The target was a winged helix-turn-helix domain-containing protein from Lysobacter capsici.

Target sequence: MKVSKQAALVRNHLFTEAHLTSWQAEGVYRIRRLASRISELKNAGYEIEKARCTDATGQPYTRYSFSKAQKRTRAPRKEPVQSQRRYTVAELQAGYADYAMKQDYFDDRYSAESDARDFARYMETHA

Starting minibinder sequence: ESYFTQDLKGLLRYALAVKDFEKGKRAVLGGLSYMKEDYPEEAEEYYNRMKKVTSKKEIEKIFKELQ

Predicted complex (target, then binder):
């Protein structure tokens, strides 16, 4: 599966090094959104582990690595996700209403849909 | 920038703009729940983070991480 140039740099780094942090990605590769590049690789079928860490000043950060099996295999170990897509405002509005009903924020569907309409109007005018 | 990130940023912008914090949080959680179909790992990660959010300041932190 095709990945972006930045995702390919991350992939190569993870095959040759123990892990990658956001600081390393930005400093070495000028990659500012490491989590997005990692998502591309996971969708392509690579097995990536992450660890939540804290530096000496108490700041949290994330380290990403390939599993040992993934390093040995050198190719994706899982089925690729078939598509990546944008969601329409209507789809996100439906998600809002469905979630609100499932979590009992409203007693009836009409109220949930009415509440979601204000959200949808904002999204359409502020996209 | 990934399609997931573009959609998540839109949801977070609404949550930062709306005066009703719970309405904004509900919108982000609802959007993430819907997006899990195509983005099961990243949407789940942000969903679990958003469930624990108690202020717009925390939403702003997440939004800045996506920049």
């Amino acid at each position: 599966m095709k990945v972006s140039k930045q995702a390919a740099l991350v992939r190569n780094h993870l095959f040759t090094e123990a892990h990658l942090t956001s600081w390393q990605a930005e400093g070495v590769y000028r990659i500012r959104r490491l989590a997005s590049r990692i998502s591309e690789l996971k969708n392509a079928g690579y097995e990536i582990e992450k660890a939540r860490c804290t530096d000496a000043t108490g700041q949290p950060y994330t380290r990403y690595s390939f599993s040992k099996a993934q390093k040995r295999t050198r190719a994706p170990r899982k089925e690729p996700v078939q598509s990546q897509r944008r969601y329409t405002v209507a789809e996100l509005q439906a998600g809002y209403a469905d979630y609100a009903m499932k979590q009992d924020y409203f007693d009836d569907r009409y109220s949930a849909e009415s509440d979601a309409r204000d959200f949808a109007r904002y999204m359409e005018t502020h996209a | 920038e990934s399609y997931f990130t573009q959609d998540l940023k839109g949801l977070l912008r609404y949550a930062l703009a709306v005066k009703d914090f719970e309405k904004g949080k509900r919108a982000v959680l609802g959007g993430l729940s819907y997006m899990k179909e195509d983005y099961p790992e990243e949407a789940e990660e942000y969903y679990n983070r958003m469930k624990k959010v108690t202020s717009k300041k925390e939403i702003e932190k997440i939004f800045k991480e996506l920049q």

All structures and outcomes described here were predicted by computation, not measured by experiment.

## Mutant 1

Set against the starting design, Leu29→Lys/Asp38→Tyr/Glu45→Arg showed inferior predicted binding. In binder helix 2, Lys29 added a hydrogen bond to target Tyr99, but Tyr38 gave up the aspartate's salt bridge to target Arg85 and hydrogen bond to Tyr87. Position 45, in helix 3, made no lasting contact either way. The lost polar bonds may have mattered, although no replacement was tested alone.

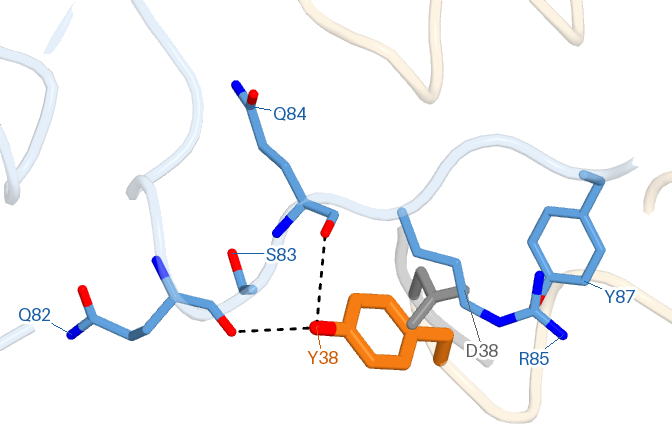
Asp38→Tyr near target Ser83, Gln84, Arg85 and Tyr87, with the old side chain gray, the new one orange and target residues blue. Dashes in these pictures mark polar contacts in a single prediction; the discussion ignores those that don't recur across predictions.

## Mutant 2

The Lys23→Tyr replacement greatly reduced predicted affinity. From binder helix 2, the lysine had formed salt bridges with target Asp115 and Asp118. With an uncharged ring there, the binder could not be placed reliably on the target, suggesting that this acidic patch needed a positive partner.

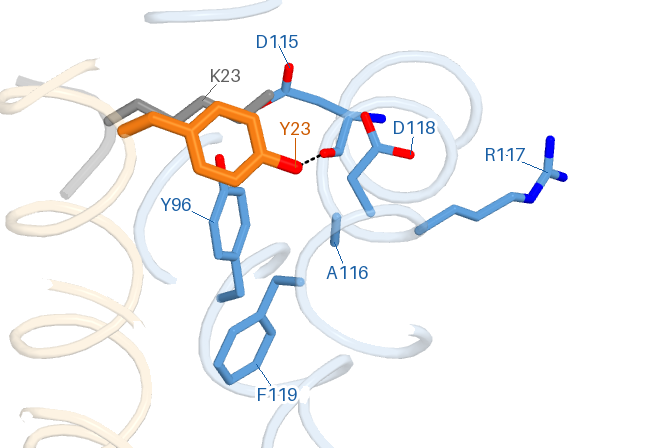
Lys23→Tyr near target Asp115, Asp118 and Phe119.

## Mutant 3

With Tyr14→Thr/Tyr47→Arg, the complex was expected to be much less stable. Tyr14, in binder helix 1, had rested against target Phe119 and Tyr122; threonine still touched both, along with Met123, but offered far less surface. In helix 3, Arg47 lost the tyrosine's contact with target Tyr99. Removing either ring from these aromatic neighbors could have been responsible.

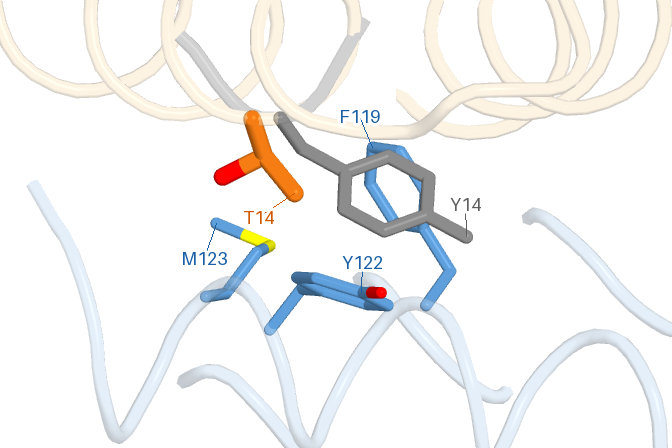
Tyr14→Thr near target Phe119, Tyr122 and Met123, with the old binder laid onto the new pose.

## Mutant 4

Predicted affinity for the Asp7→Asn/Arg13→Gln mutant went down. Both positions lay in binder helix 1. Asn7 kept a hydrogen bond to the backbone of target Tyr87 but, being neutral, lost the salt bridge to Arg86. Since residue 13 only grazed target Tyr122 before and after, the missing charge at position 7 was the likelier cause.

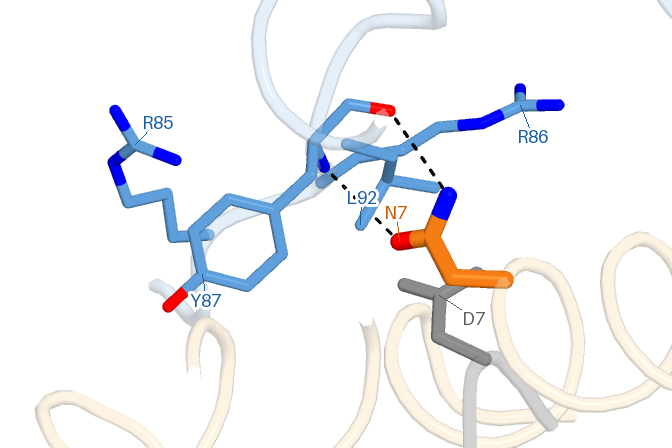
Asp7→Asn near target Arg86, Tyr87 and Leu92.

## Mutant 5

Glu41→Gln gave a binder predicted to be about equivalent to the starting design, and was not retained. This helix 3 residue lost its salt bridge to target Lys42 and, in a shifted pose, merely brushed target Lys2 and Val3. That ion pair, away from the main binding surface, apparently contributed little.

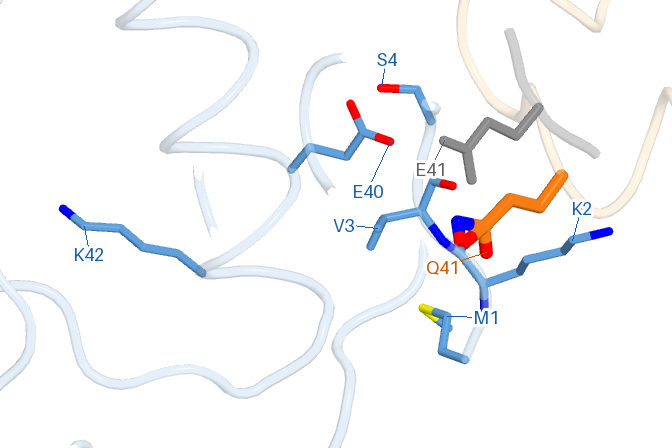
Glu41→Gln near target Lys2, Val3 and Lys42.

## Mutant 6

The computed effect of Tyr34→Ile/Asp38→Gln was improved binding, making this the best design so far. In binder helix 2, Ile34 kept the tyrosine's contacts with target Tyr87, Glu91 and Gly95, reached Leu92, and formed a backbone hydrogen bond to Tyr87. Gln38 still lay against target Tyr87 but lacked the salt bridge to Arg85, which was therefore dispensable here.

Elsewhere, binder Leu11 met target Leu92, and binder Tyr14 formed a hydrogen bond to target Asp118. The compact, branched isoleucine may have seated the nonpolar surfaces better, but the two replacements shared the credit.

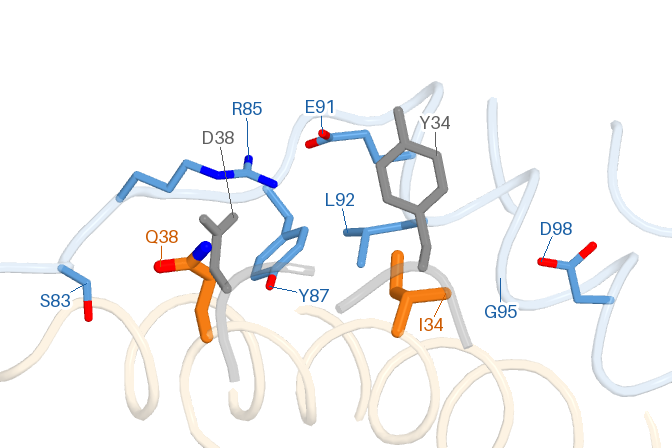
Tyr34→Ile/Asp38→Gln near target Arg85, Tyr87, Glu91, Leu92 and Gly95.

## Mutant 7

Compared with the best design so far, Met35→Glu was inferior in predicted binding. Both side chains, in binder helix 2, lay against target Tyr87, but the newly gained contacts of binder Leu11 and Tyr14 disappeared. Methionine probably suited this ring better than a carboxylate, which is costly to shield from water.

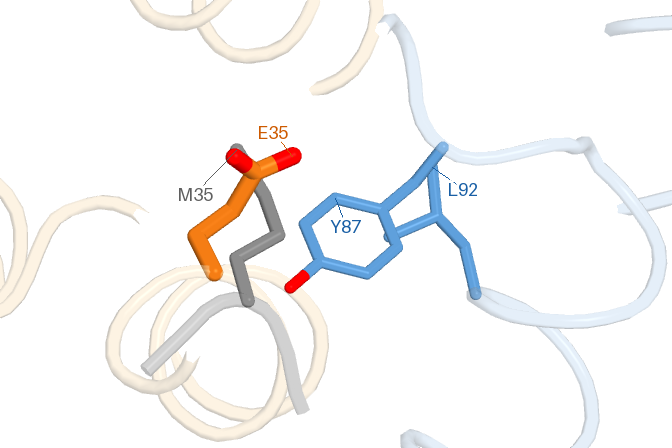
Met35→Glu near target Tyr87 and Leu92.

## Mutant 8

The Arg26→Lys/Gln38→Leu/Glu44→Leu replacements sharply lowered predicted affinity. Arg26, in binder helix 2, had lain among target Tyr96, Tyr99 and Tyr105, with a hydrogen bond to Tyr96 and a salt bridge to Asp115. Lysine lost both bonds and the Tyr99 contact. Further along that helix, Leu38 added contacts with target Ser83 and Arg85, while Leu44 in helix 3 forfeited a salt bridge to target Arg52.

Arginine's flat guanidinium group can lie against rings while donating hydrogen bonds. Its loss was a plausible cause, though not an isolated one.

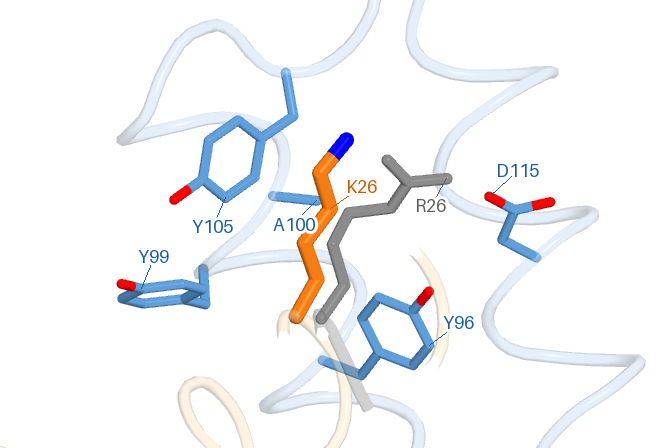
Arg26→Lys near target Tyr96, Tyr99, Tyr105 and Asp115.

## Mutant 9

Once the binder acquired Tyr14→Ser/Glu42→Arg/Glu44→Gln, the modelled complex was far less stable. The pose shifted, and Ser14 in helix 1 formed a hydrogen bond to the backbone of target Met123 instead of to Asp118. In helix 3, the glutamates' bonds to target Ser39 and Arg52 vanished. As in mutant 3, a small polar residue at position 14 accompanied a large decline, hinting that the ring mattered.

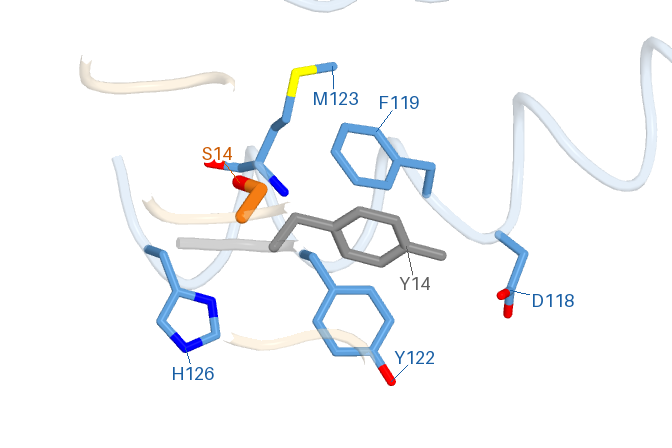
Tyr14→Ser near target Asp118, Phe119, Tyr122 and Met123.

## Mutant 10

Predicted affinity rose with Tyr14→Phe/Leu29→Gly/Tyr39→Glu, which became the best design so far. In binder helix 1, Phe14 preserved the packing against target Phe119 and Tyr122, suggesting that the hydroxyl and its bond to Asp118 were unnecessary. Gly29, in helix 2, nearly withdrew from target Tyr99. In the following loop, Glu39 exchanged contacts with target Arg85 and Tyr87 for hydrogen bonds to target Ser39, Asn43 and Gln84.

Binder Glu22 also gained a hydrogen bond to target Tyr105, and binder Arg26 reached target Phe106. This comparison could not apportion the gain.

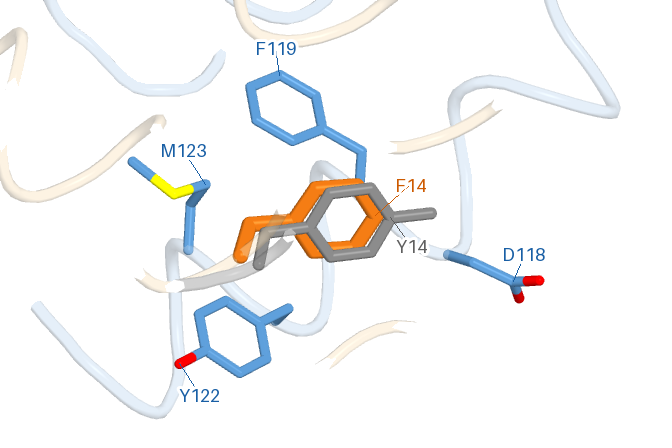
Tyr14→Phe near target Asp118, Phe119 and Tyr122.

## Mutant 11

Applied to that design, Glu37→Gly yielded a binder predicted to be tighter, and it became the best design so far. The glutamate, late in helix 2, had scarcely touched target Tyr87, and glycine made no lasting contact. The pose shifted: binder Asp7 gained a hydrogen bond to the backbone of target Arg86, and binder Glu39 now formed a salt bridge with that arginine, while binder Tyr3 and Gln6 lost contacts. The benefit seemed indirect, perhaps arising from flexibility near the helix end.

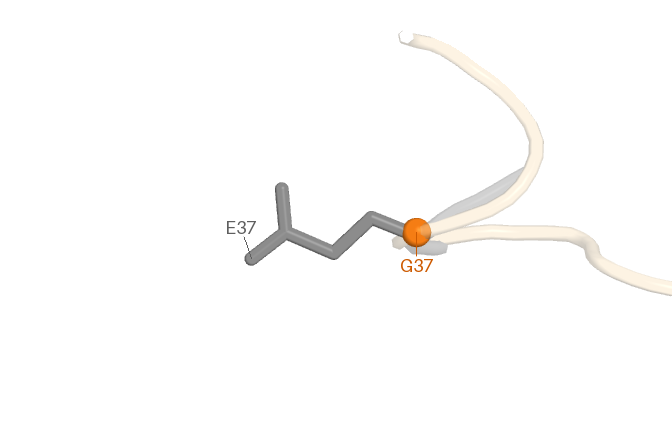
Glu37→Gly, with the old binder laid onto the new pose and no target residue near enough to be drawn.

## Mutant 12

The effect of Gly29→Leu on modelled binding was a reduction, so glycine stayed. Leucine restored helix 2 packing against target Tyr99, but the pose moved, and target Arg86 lost its backbone hydrogen bond with binder Asp7 and its salt bridge with binder Glu39. Bulk here may have hindered a better overall fit, despite adding local contact.

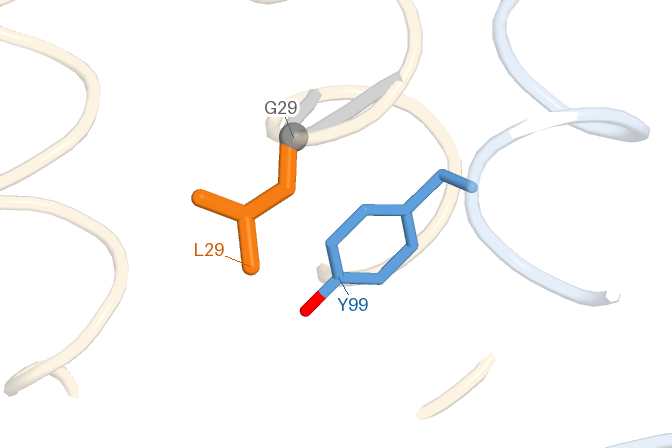
Gly29→Leu near target Tyr99, with the old binder laid onto the new pose.

## Mutant 13

Against the best design so far, the predicted binding of Glu39→Phe was weaker. The ring at this binder loop position touched target Gln84 and Tyr87, much as the original tyrosine had, but could not replace the salt bridge to Arg86. Charge pairing appeared more valuable here than aromatic packing.

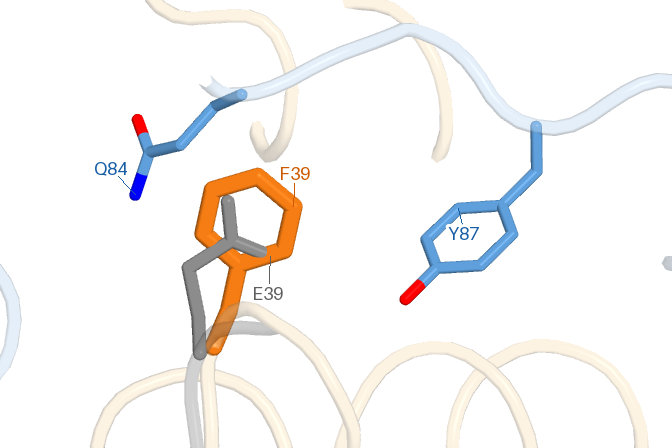
Glu39→Phe near target Gln84 and Tyr87, with the old binder laid onto the new pose.

## Mutant 14

The Asp7→Gln/Gly30→Tyr replacements markedly reduced predicted affinity. In binder helix 1, Gln7 lost the salt bridge to target Arg86, as asparagine had. In helix 2, Gly30 had only skimmed target Gly95, Tyr96 and Tyr99; tyrosine pressed against these and Leu92. The pose shifted, and binder Glu22 and Arg26 lost their hydrogen bonds to target Tyr105 and Tyr96, respectively. Crowding, the lost charge or both could have explained the decline.

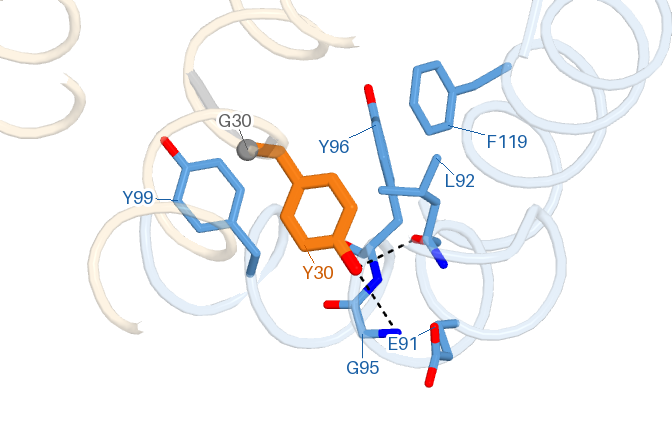
Gly30→Tyr near target Leu92, Gly95, Tyr96 and Tyr99, with the old binder laid onto the new pose.

## Mutant 15

With Tyr47→Leu, the complex was expected to be about as stable as before, and tyrosine was kept. The leucine, in binder helix 3, hardly reached target Tyr99, against which the ring had packed. This contact seemed to matter little, pointing toward position 14 in mutant 3, although arginine at position 47 was never tested alone.

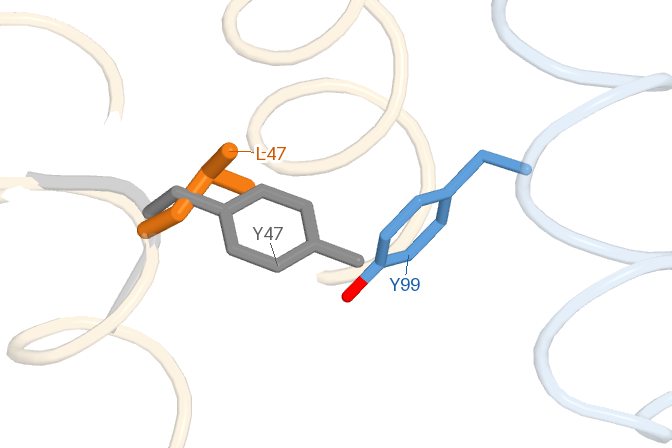
Tyr47→Leu near target Tyr99, with the old binder laid onto the new pose.

## Mutant 16

Predicted affinity for Gln6→Arg/Lys23→Phe/Gln38→Glu fell steeply, and no reliable binding arrangement emerged. Beforehand, Gln6 in binder helix 1 had made no lasting contact, and Gln38 in helix 2 had only grazed target Arg86 and Tyr87. Lys23, however, had touched target Asp115 and paired with Asp118. Given mutant 2, exchanging its charge for a ring was the most likely cause.

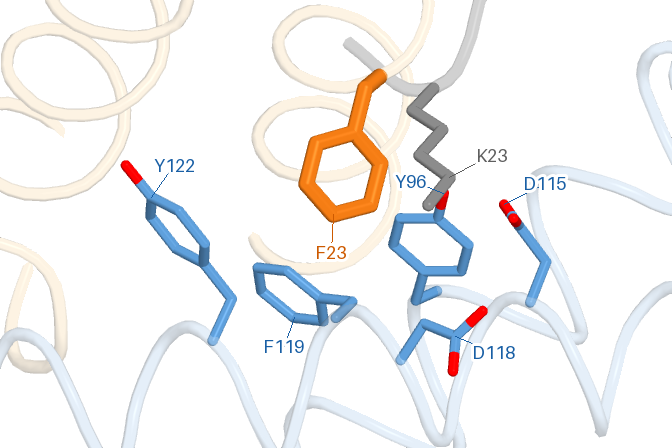
Lys23→Phe near target Asp115, Asp118 and Phe119.

## Mutant 17

Tyr3→Glu yielded a binder roughly equal in predicted affinity to the best design so far, and was not adopted. Near the start of helix 1, both side chains lay against target Arg86, but glutamate formed no salt bridge, and binder Asp7 lost its hydrogen bond to that residue's backbone. Nearness to an opposite charge evidently did not guarantee a gain.

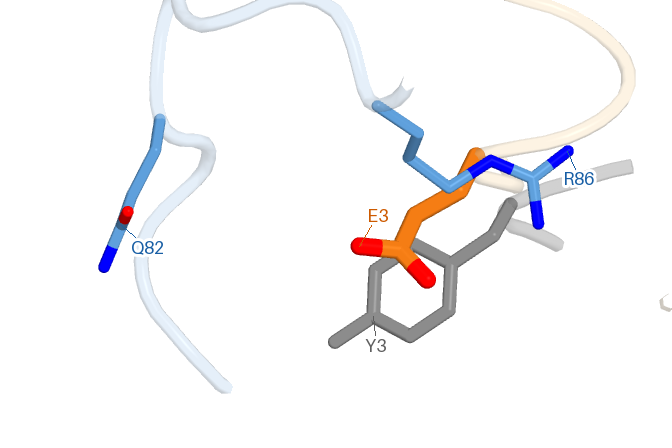
Tyr3→Glu near target Gln82 and Arg86.

## What the predictions favored

The best design overall was mutant 11, carrying Tyr14→Phe/Leu29→Gly/Tyr34→Ile/Glu37→Gly/Asp38→Gln/Tyr39→Glu. Its interface was modelled with confidence, and its predicted binding far exceeded that of the starting design.

Final sequence: ESYFTQDLKGLLRFALAVKDFEKGKRAVGGGLSIMKGQEPEEAEEYYNRMKKVTSKKEIEKIFKELQ

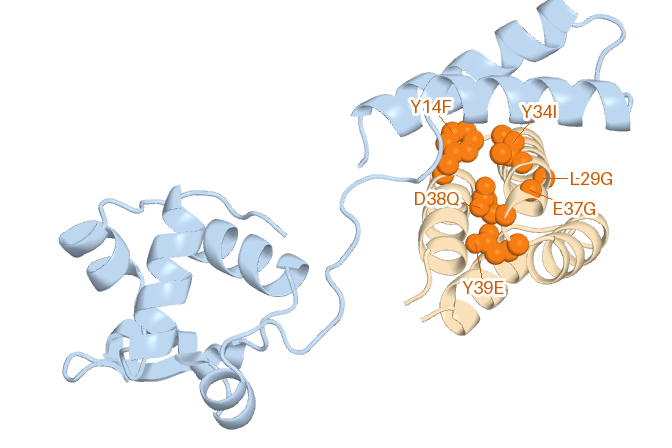
The final complex, with the target pale blue, the binder pale orange and side chains differing from the start as orange spheres.

The predictions favored nonpolar packing flanked by matched charges. Target Phe119 and Tyr122 were best met by an aromatic ring at binder position 14, supported by Leu11, Ala17 and Ala27, while target Tyr87 and Leu92 suited binder Ile34 and Met35. On one side, target Asp115, Asp118 and the rings around Tyr96 called for binder Lys23 and Arg26. On the other, target Arg86 called for acids at binder positions 7 and 39. Glycine was preferred at binder positions 29 and 37, whereas positions 3, 41 and 47 tolerated the replacements tried.

The predictions argued against a ring at binder position 23 or 39, a carboxylate at 35 and leucine at 29. On evidence from combined replacements only, they also disfavored neutralizing Asp7, shrinking residue 14, exchanging Arg26 for lysine and adding bulk at position 30.